Researcher: A phenylalanine sits among helical hydrophobic residues, with charged ones nearby, on our target, Strongyloides ribosome-binding factor A. The binder is a 63-residue minibinder.

Target: MNYNIEVEKKLKRNLTKFKHIIDGIVQDIVYKEINNIVMYKKVNSTSDISDILKPYVIELSLLVEKRNNIDFKNISFIELSELEFQKEILRQLIITLRNKLGNLYIETLNVEKNDNLLKQSKSNKTSILKHLKKILFH

Starting binder: SEEEDEEEIQEFIGFMIALYKLYTGRSELTPEEIRKISRVVRRAVAEGNSDPSDIFRQIKRAL

Folding the sequences together gives this model.
Amino acid sequence: MNYNIEVEKKLKRNLTKFKHIIDGIVQDIVYKEINNIVMYKKVNSTSDISDILKPYVIELSLLVEKRNNIDFKNISFIELSELEFQKEILRQLIITLRNKLGNLYIETLNVEKNDNLLKQSKSNKTSILKHLKKILFH
Amino acid sequence: SEEEDEEEIQEFIGFMIALYKLYTGRSELTPEEIRKISRVVRRAVAEGNSDPSDIFRQIKRAL
């Protein structure tokens, strides 16, 4: 059996022993990221989600490239295991953060839909324009 | 086998190094820090302790 495949299977099994730790780290990072986004940004489109995820996706891609270019004669099992653990944490982080950002985006759409329905039901073009002028230029 | 046991210990050490880097926000650890992490993991395994949370707690105290 290919050494690379056997090692990868063993690493995945042993990563499950770390599930609680990985989940804790991921949740802490996601919590901090969501708080930062809520305070300083809005998630108004799927493009905003992609932009927020981009640094993490780039980091994961760099780790995947590093893994693919490993010279197995010159890497310790400790270093290989560290790399696979970092990849797994980033993978779980991206999945969890994407789900949280998706929920924020859906909530934004629901608020916008309700606001549009309210405005449409109250529409009186002459009255609205006069009222707005009075508020803005009072 | 002893070879498989050593591989599992080294795997655990690698996981703990990655975890400590995330905990501290550092991209690199010193050789001394890596040696301390290895020592804590090997001692814990020799004592029959394979609980990652407990071992990581010991690492935080040692570093």
């Amino acid at each position: 059996m290919n050494y690379n495949i056997e090692v990868e299977k063993k690493l995945k099994r042993n990563l499950t022993k770390f599930k609680h730790i990985i989940d804790g780290i991921v949740q802490d990072i996601v919590y901090k990221e969501i708080n930062n986004i809520v305070m300083y940004k809005k998630v108004n489109s799927t493009s905003d989600i992609s932009d927020i995820l981009k640094p993490y996706v780039i980091e994961l891609s760099l780790l995947v490239e590093k893994r693919n270019n490993i010279d197995f004669k010159n890497i310790s099992f400790i270093e290989l295991s560290e790399l696979e653990f970092q990849k797994e944490i980033l993978r779980q982080l991206i999945i969890t953060l994407r789900n949280k950002l998706g929920n924020l985006y859906i909530e934004t759409l629901n608020v916008e839909k309700n606001d549009n329905l309210l405005k449409q039901s109250k529409s009186n073009k002459t009255s609205i324009l006069k009222h707005l002028k009075k508020i803005l230029f009072h | 086998s002893e070879e498989e046991d050593e591989e599992e210990i080294q795997e655990f050490i690698g996981f703990m190094i990655a975890l400590y880097k995330l905990y501290t926000g550092r991209s690199e650890l010193t050789p001394e820090e890596i040696r301390k992490i290895s020592r804590v993991v090997r001692r814990a395994v020799a004592e029959g302790n394979s609980d990652p949370s407990d071992i990581f707690r010991q690492i935080k105290r040692a570093l």

How do they meet?

Modeller: Every structure and outcome here is computed, with nothing measured at the bench. That phenylalanine, target Phe18, touches binder Phe12, Phe15 and Met16 on helix 1 and Pro52 on helix 3. Each mutant carries swaps in the binder and is compared with the parent, the best design so far.

Researcher: What does Ala18 to Ile do, on helix 1?

Modeller: It is predicted to strengthen binding greatly, and this mutant becomes the parent. Isoleucine keeps alanine's contacts with target Glu82 and Phe85 and adds Ile78, probably filling spare hydrophobic space. The binder shifts: its Glu7 and Glu8 lose their salt bridges, its Glu11 pairs with target Lys10, and its Phe15 reaches target Phe77 and Ile78.

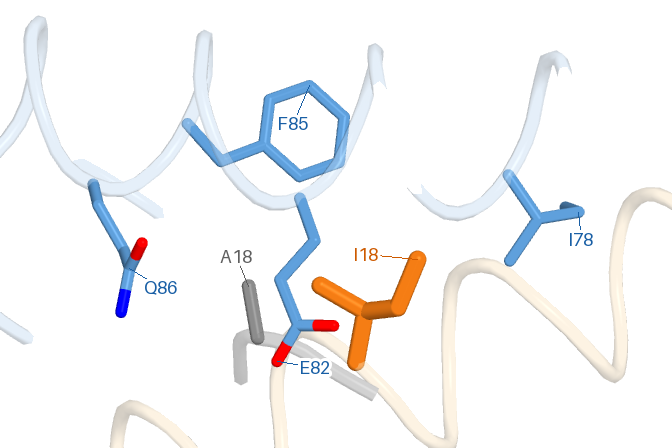
Ala18 to Ile, old side chain gray and new orange, with target Ile78, Glu82, Phe85 and Gln86 in blue. Throughout, dashed lines are the polar contacts of just the one model drawn; the text follows the consensus of the predictions, so the two can differ.

Researcher: And Pro31 to Asp, on helix 2?

Modeller: The swap is predicted to be tolerated, leaving the parent unchanged. Neither residue has a steady contact with the target.

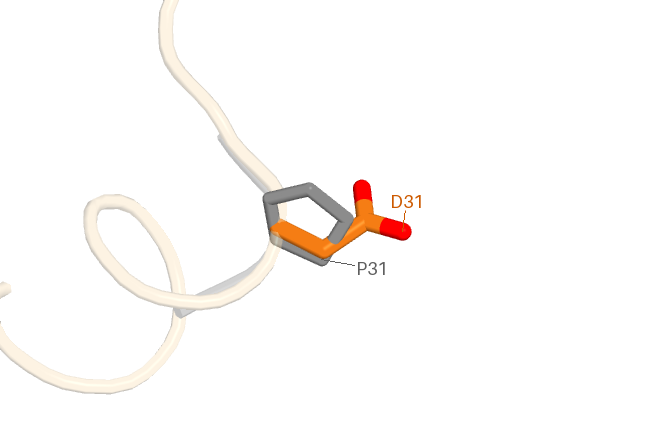
Pro31 to Asp, with no target residue close enough to draw.

Researcher: What about Phe15 to Tyr, Ile18 to His and Lys21 to Tyr?

Modeller: That mutant comes out far behind in the prediction. Tyr15 hydrogen-bonds to target Asn14, and His18 to the backbone of target Glu82. However, position 18 loses target Ile78 and Phe85, and Lys21's salt bridge to target Glu82 disappears. The new polar bonds seem poor compensation.

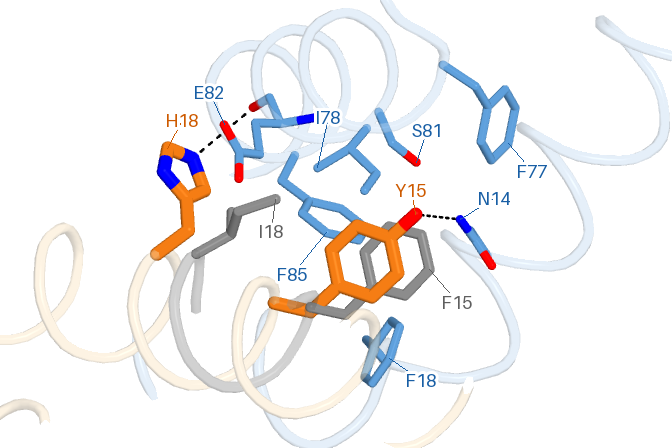
Phe15 to Tyr and Ile18 to His, with target Asn14, Ile78, Glu82 and Phe85.

Researcher: Ile17 to Ala, on helix 1?

Modeller: It performs about like the parent in silico. Ile17 has no lasting target contact in the parent's pose, so shortening it presumably costs little.

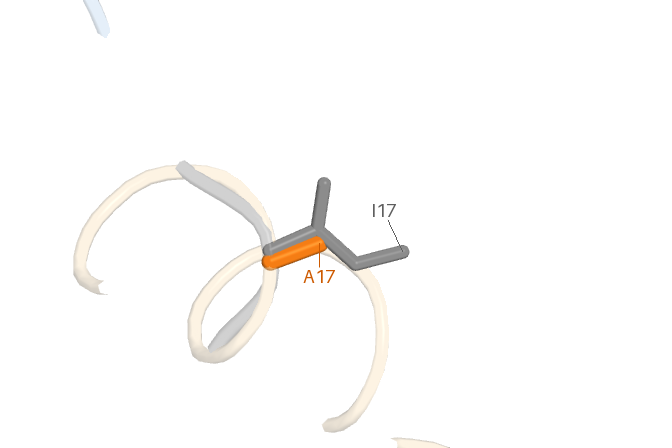
Ile17 to Ala, with no target residue within drawing range.

Researcher: How about Phe12 to Asn, Leu19 to Ala and Tyr23 to Phe?

Modeller: Together they are predicted to be very damaging. Asn12 hydrogen-bonds to target Lys17 but gives up target Phe18. Leu19 lay against target Phe18, Ile21 and Phe85, whereas alanine only grazes Ile21 and Ile25. Position 23 still meets target Ile25. Lost hydrophobic coverage is the likely cost.

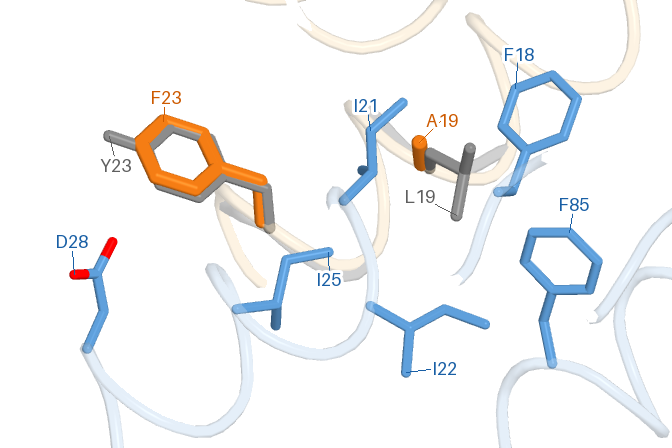
Leu19 to Ala and Tyr23 to Phe, with target Phe18, Ile21, Ile25 and Phe85.

Researcher: Glu11 to Ile, Leu19 to Met and, on helix 3, Ser53 to Gly?

Modeller: This mutant underperforms badly in silico. The binder shifts, with Ile11 meeting target Phe18 and Phe85 in place of the Lys10 salt bridge, and Met19 moving to target Ile25 and Asp28. Gly53 loses serine's faint contacts, and binder Ile18 leaves target Ile78 and Phe85. Perhaps the new hydrophobic residue draws the helix out of register.

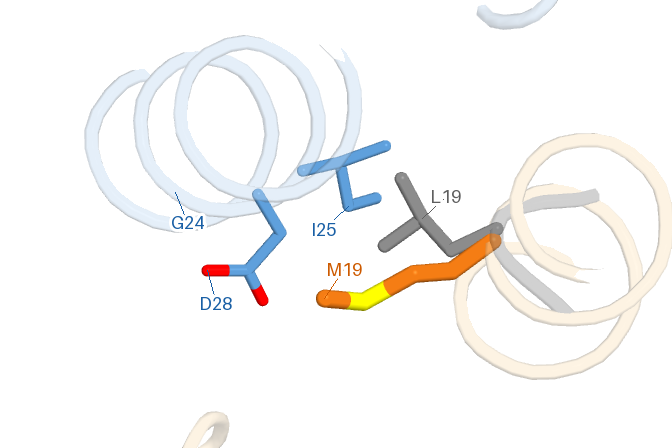
Leu19 to Met, the old binder laid onto the new pose, with target Gly24, Ile25 and Asp28.

Researcher: What of Phe15 to Val, Leu22 to Asp and Tyr23 to Phe?

Modeller: They come out level with the parent in the prediction. Valine reaches less of the target but retains its Phe18 and Phe85, which may suffice. Asp22 keeps target Ile89 while losing Phe85 and Gln86, and Phe23 stays on target Ile25.

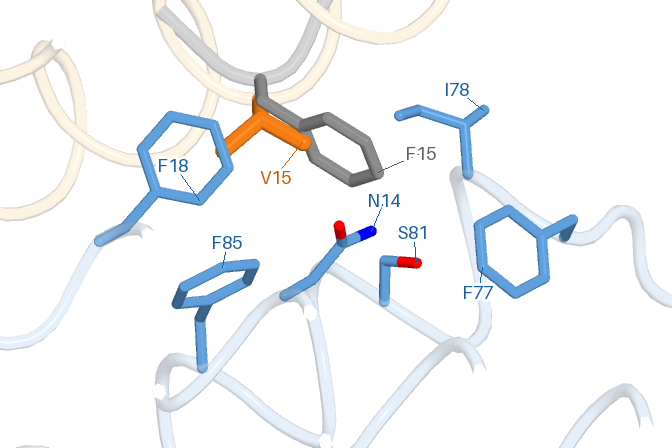
Phe15 to Val, with target Phe18, Phe77, Ile78 and Phe85.

Researcher: And Phe15 to Val with Leu19 to Asn and Phe56 to Glu?

Modeller: That combination is predicted to weaken binding sharply. No reliable pose emerges, so the new contacts are unknown. In the parent, Leu19 and helix 3's Phe56 both cover target Ile21, and making both polar may leave that patch without a suitable partner.

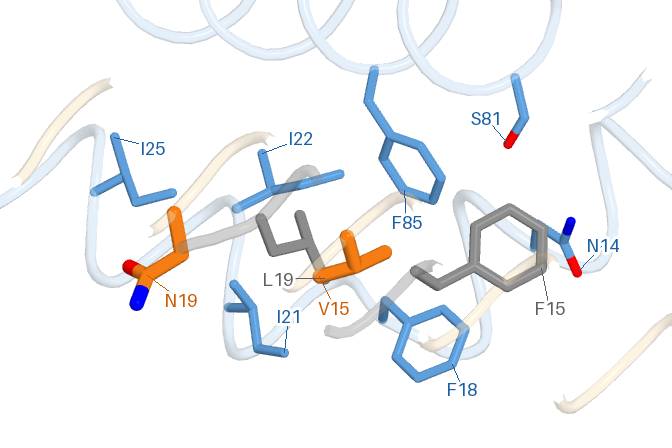
Phe15 to Val and Leu19 to Asn, with target Phe18, Ile21, Ile25 and Phe85.

Researcher: Phe12 to Tyr alone?

Modeller: Predicted binding hardly changes. Either ring rests against target Lys17 and Phe18, and the hydroxyl appears to add nothing.

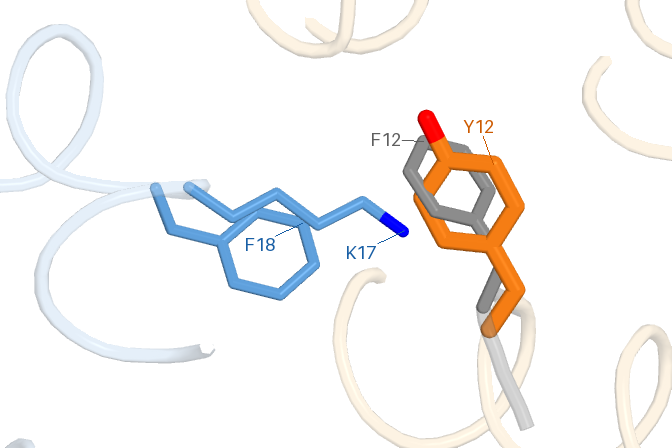
Phe12 to Tyr, with target Lys17 and Phe18.

Researcher: Phe15 to His, Leu22 to Lys and Phe56 to Val?

Modeller: The prediction puts this mutant far behind, and cannot place it with confidence. Phe15 and Leu22 both touched target Phe85, and Phe56 touched target Ile21. More polarity and less bulk plausibly suit that surface poorly, though no single swap can be blamed.

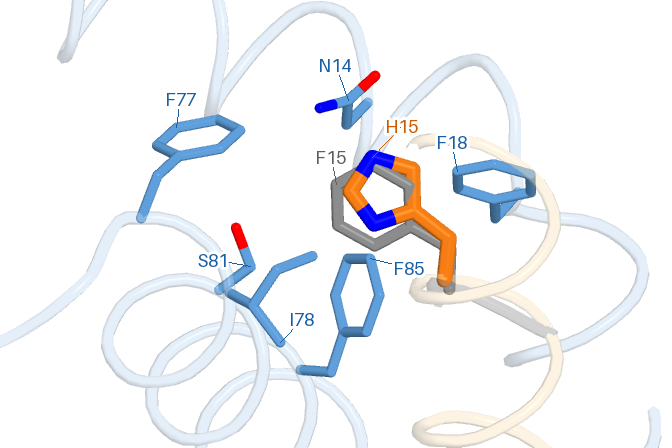
Phe15 to His, laid onto the parent's pose, with target Asn14, Phe18 and Phe85.

Researcher: What happens with Phe15 to Ile, Ile18 to Leu and Leu19 to Lys?

Modeller: They are predicted to be highly damaging, and the pose is uncertain. The original residues all meet target Phe85. Burying lysine's charge there could be costly, but the other swaps may contribute.

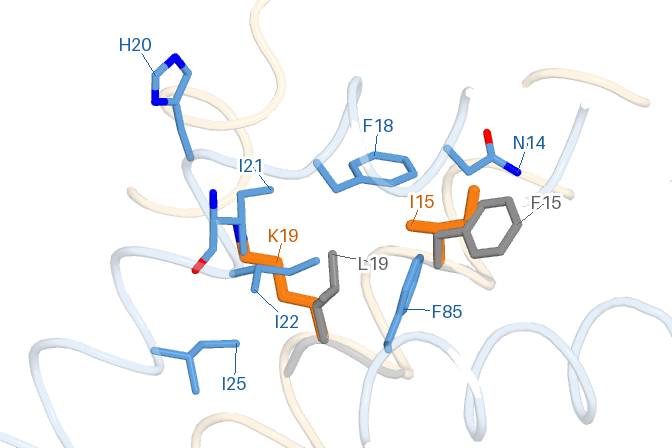
Phe15 to Ile and Leu19 to Lys, laid onto the parent's pose, with target Phe18, Ile21 and Phe85.

Researcher: Glu11 to Gln, Met16 to Phe and Ser53 to Leu?

Modeller: This one underperforms in silico. Gln11 touches target Phe77 but replaces the salt bridge to target Lys10 with a hydrogen bond. Phe16 stays on target Phe18, and Leu53 leans on target His20. The lost charge pairing may outweigh the added packing.

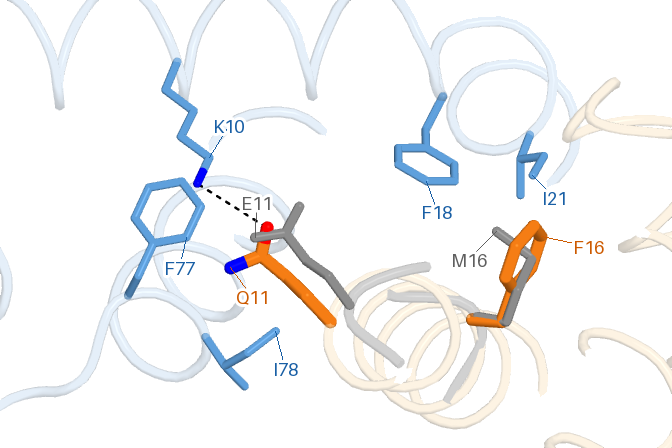
Glu11 to Gln and Met16 to Phe, with target Lys10, Phe18 and Phe77.

Researcher: Leu19 to Ile, Lys21 to Tyr and Leu22 to Ile?

Modeller: Binding is predicted to weaken greatly, with no dependable pose to inspect. Tyrosine cannot reproduce Lys21's salt bridge to target Glu82, and isoleucines, branching nearer the backbone, may fit differently around target Phe85.

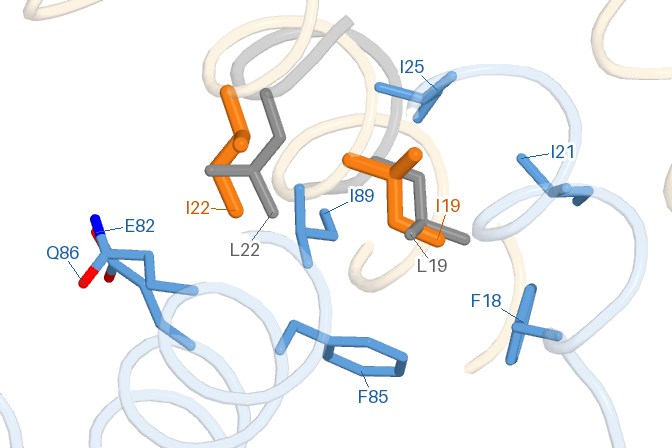
Leu19 to Ile and Leu22 to Ile, with target Phe18, Ile21, Phe85 and Ile89.

Researcher: How does Phe12 to Leu fare?

Modeller: It is predicted to be tolerated. Leucine lets go of target Lys17 but holds Phe18, suggesting that hydrophobic contact here needs no aromatic ring.

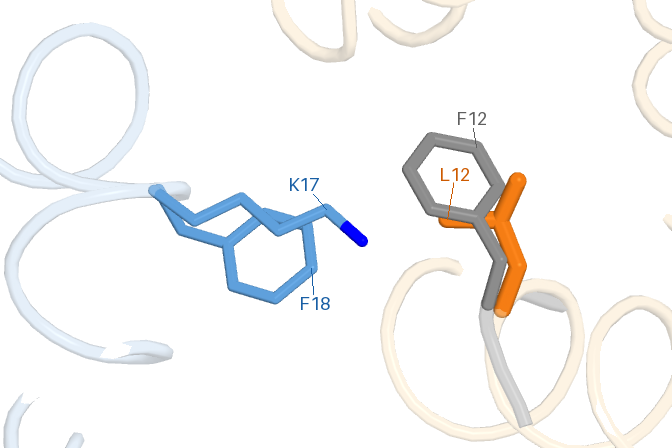
Phe12 to Leu, with target Lys17 and Phe18.

Researcher: And Phe15 to Val by itself?

Modeller: It roughly matches the parent in silico. Valine keeps target Phe18 and Phe85, so the ring's further reach to target Asn14, Phe77, Ile78 and Ser81 looks dispensable.

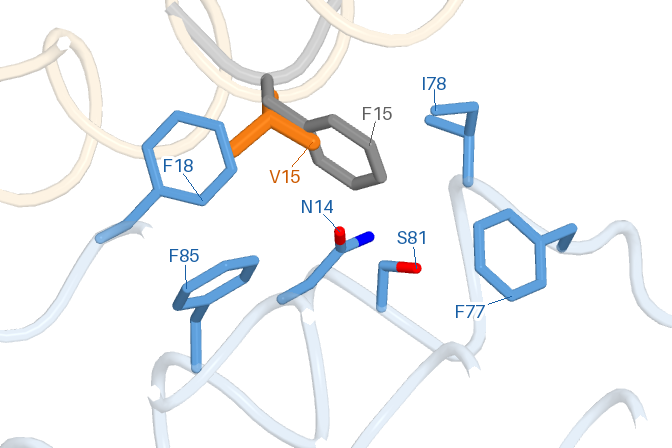
Phe15 to Val, with target Asn14, Phe18, Ser81 and Phe85.

Researcher: Phe15 to Ile, Leu19 to Asn and Leu22 to Ile?

Modeller: The mutant comes out about even in the prediction. Ile15 holds target Asn14, Phe18 and Phe85, Ile22 preserves leucine's contacts, and Asn19 lies against target Ile21, Ile25 and Phe85. Asparagine can therefore fit here, which casts suspicion on Phe56 to Glu in the earlier Asn19 mutant, without isolating it.

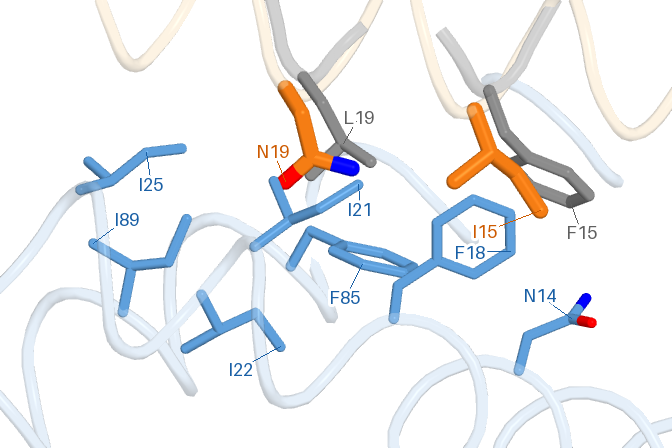
Phe15 to Ile and Leu19 to Asn, with target Phe18, Ile21, Ile25 and Phe85.

Researcher: Gln10 to Arg, on helix 1?

Modeller: That swap is predicted to be neutral. Neither side chain engages the target steadily, so the added charge apparently finds no partner.

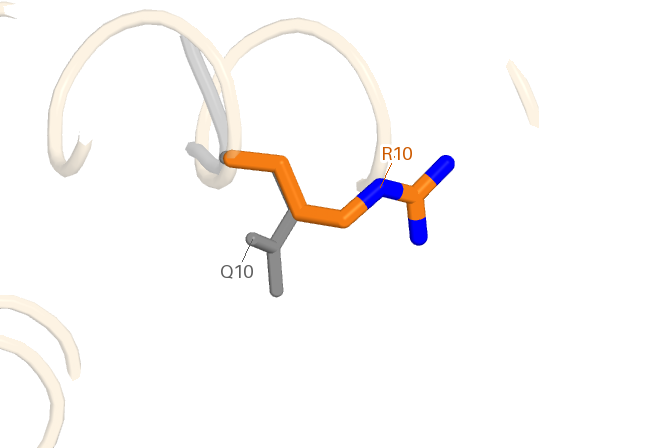
Gln10 to Arg, with no target residue near enough to show.

Researcher: Ile18 to Gly, Lys21 to His and Phe56 to Tyr?

Modeller: These fall far behind in the prediction, and no trustworthy pose results. Glycine removes the side chain that met target Ile78, Glu82 and Phe85, and may loosen the helix. Histidine probably forfeits the salt bridge to target Glu82, while tyrosine adds a hydroxyl to the ring that covered target Ile21.

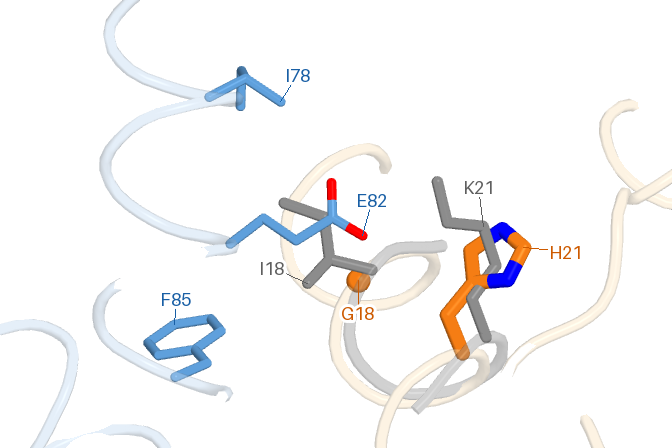
Ile18 to Gly and Lys21 to His, laid onto the parent's pose, with target Ile78, Glu82 and Phe85.

Researcher: Phe15 to Leu, Leu22 to Glu and Ser53 to Asp?

Modeller: This mutant outperforms the parent in silico and replaces it. Leu15 retains target Phe18, Ile78 and Phe85. Glu22 loses target Phe85 but keeps Ile89 and hydrogen-bonds to Gln86, despite the like charge of target Glu82 nearby. Asp53 hydrogen-bonds to target His20, which serine only brushed. These polar bonds may explain the gain, but the swaps share the credit.

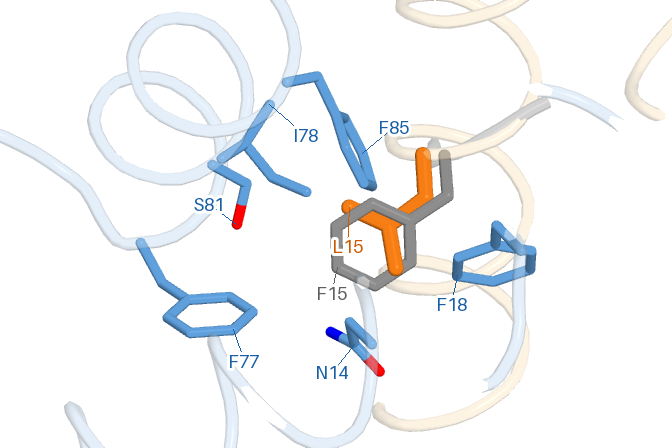
Phe15 to Leu, with target Phe18, Ile78 and Phe85.

Researcher: Which design is best overall?

Modeller: The one carrying Ala18 to Ile, Phe15 to Leu, Leu22 to Glu and Ser53 to Asp. It comes out far ahead of the start in the prediction, with a confidently modelled interface.

Final binder: SEEEDEEEIQEFIGLMIILYKEYTGRSELTPEEIRKISRVVRRAVAEGNSDPDDIFRQIKRAL

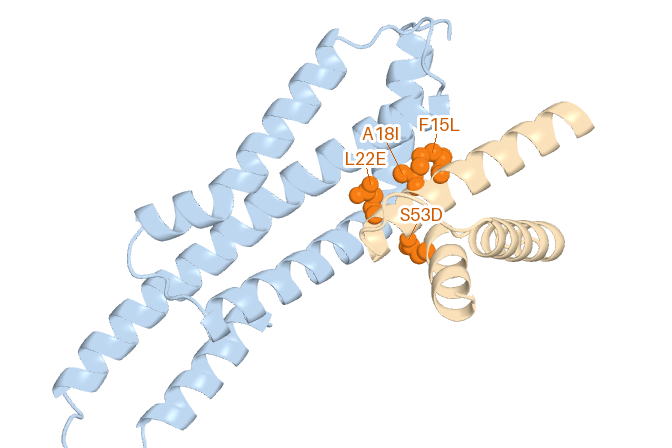
The final complex, target pale blue and binder pale orange, with side chains that differ from the start as orange spheres.

Researcher: So what does this target want from a binder?

Modeller: The predictions favor a hydrophobic helix face over target Phe18, Ile21, Ile78 and Phe85. Isoleucine at binder position 18 has the clearest support. Position 15 accepts phenylalanine, leucine, isoleucine or valine, and position 12 phenylalanine, tyrosine or leucine. Binder Met16, Leu19 and Phe56 extend that surface.

Around it, they favor matched polar partners: binder Glu11 with target Lys10, binder Lys21 with target Glu82, and possibly binder Glu22 and Asp53 with target Gln86 and His20.

They disfavor losing those salt bridges, polar rings at binder position 15, glycine or histidine at 18, alanine or lysine at 19, and a charge at 56. Each of those warnings comes from combined swaps, so the individual costs remain inferences.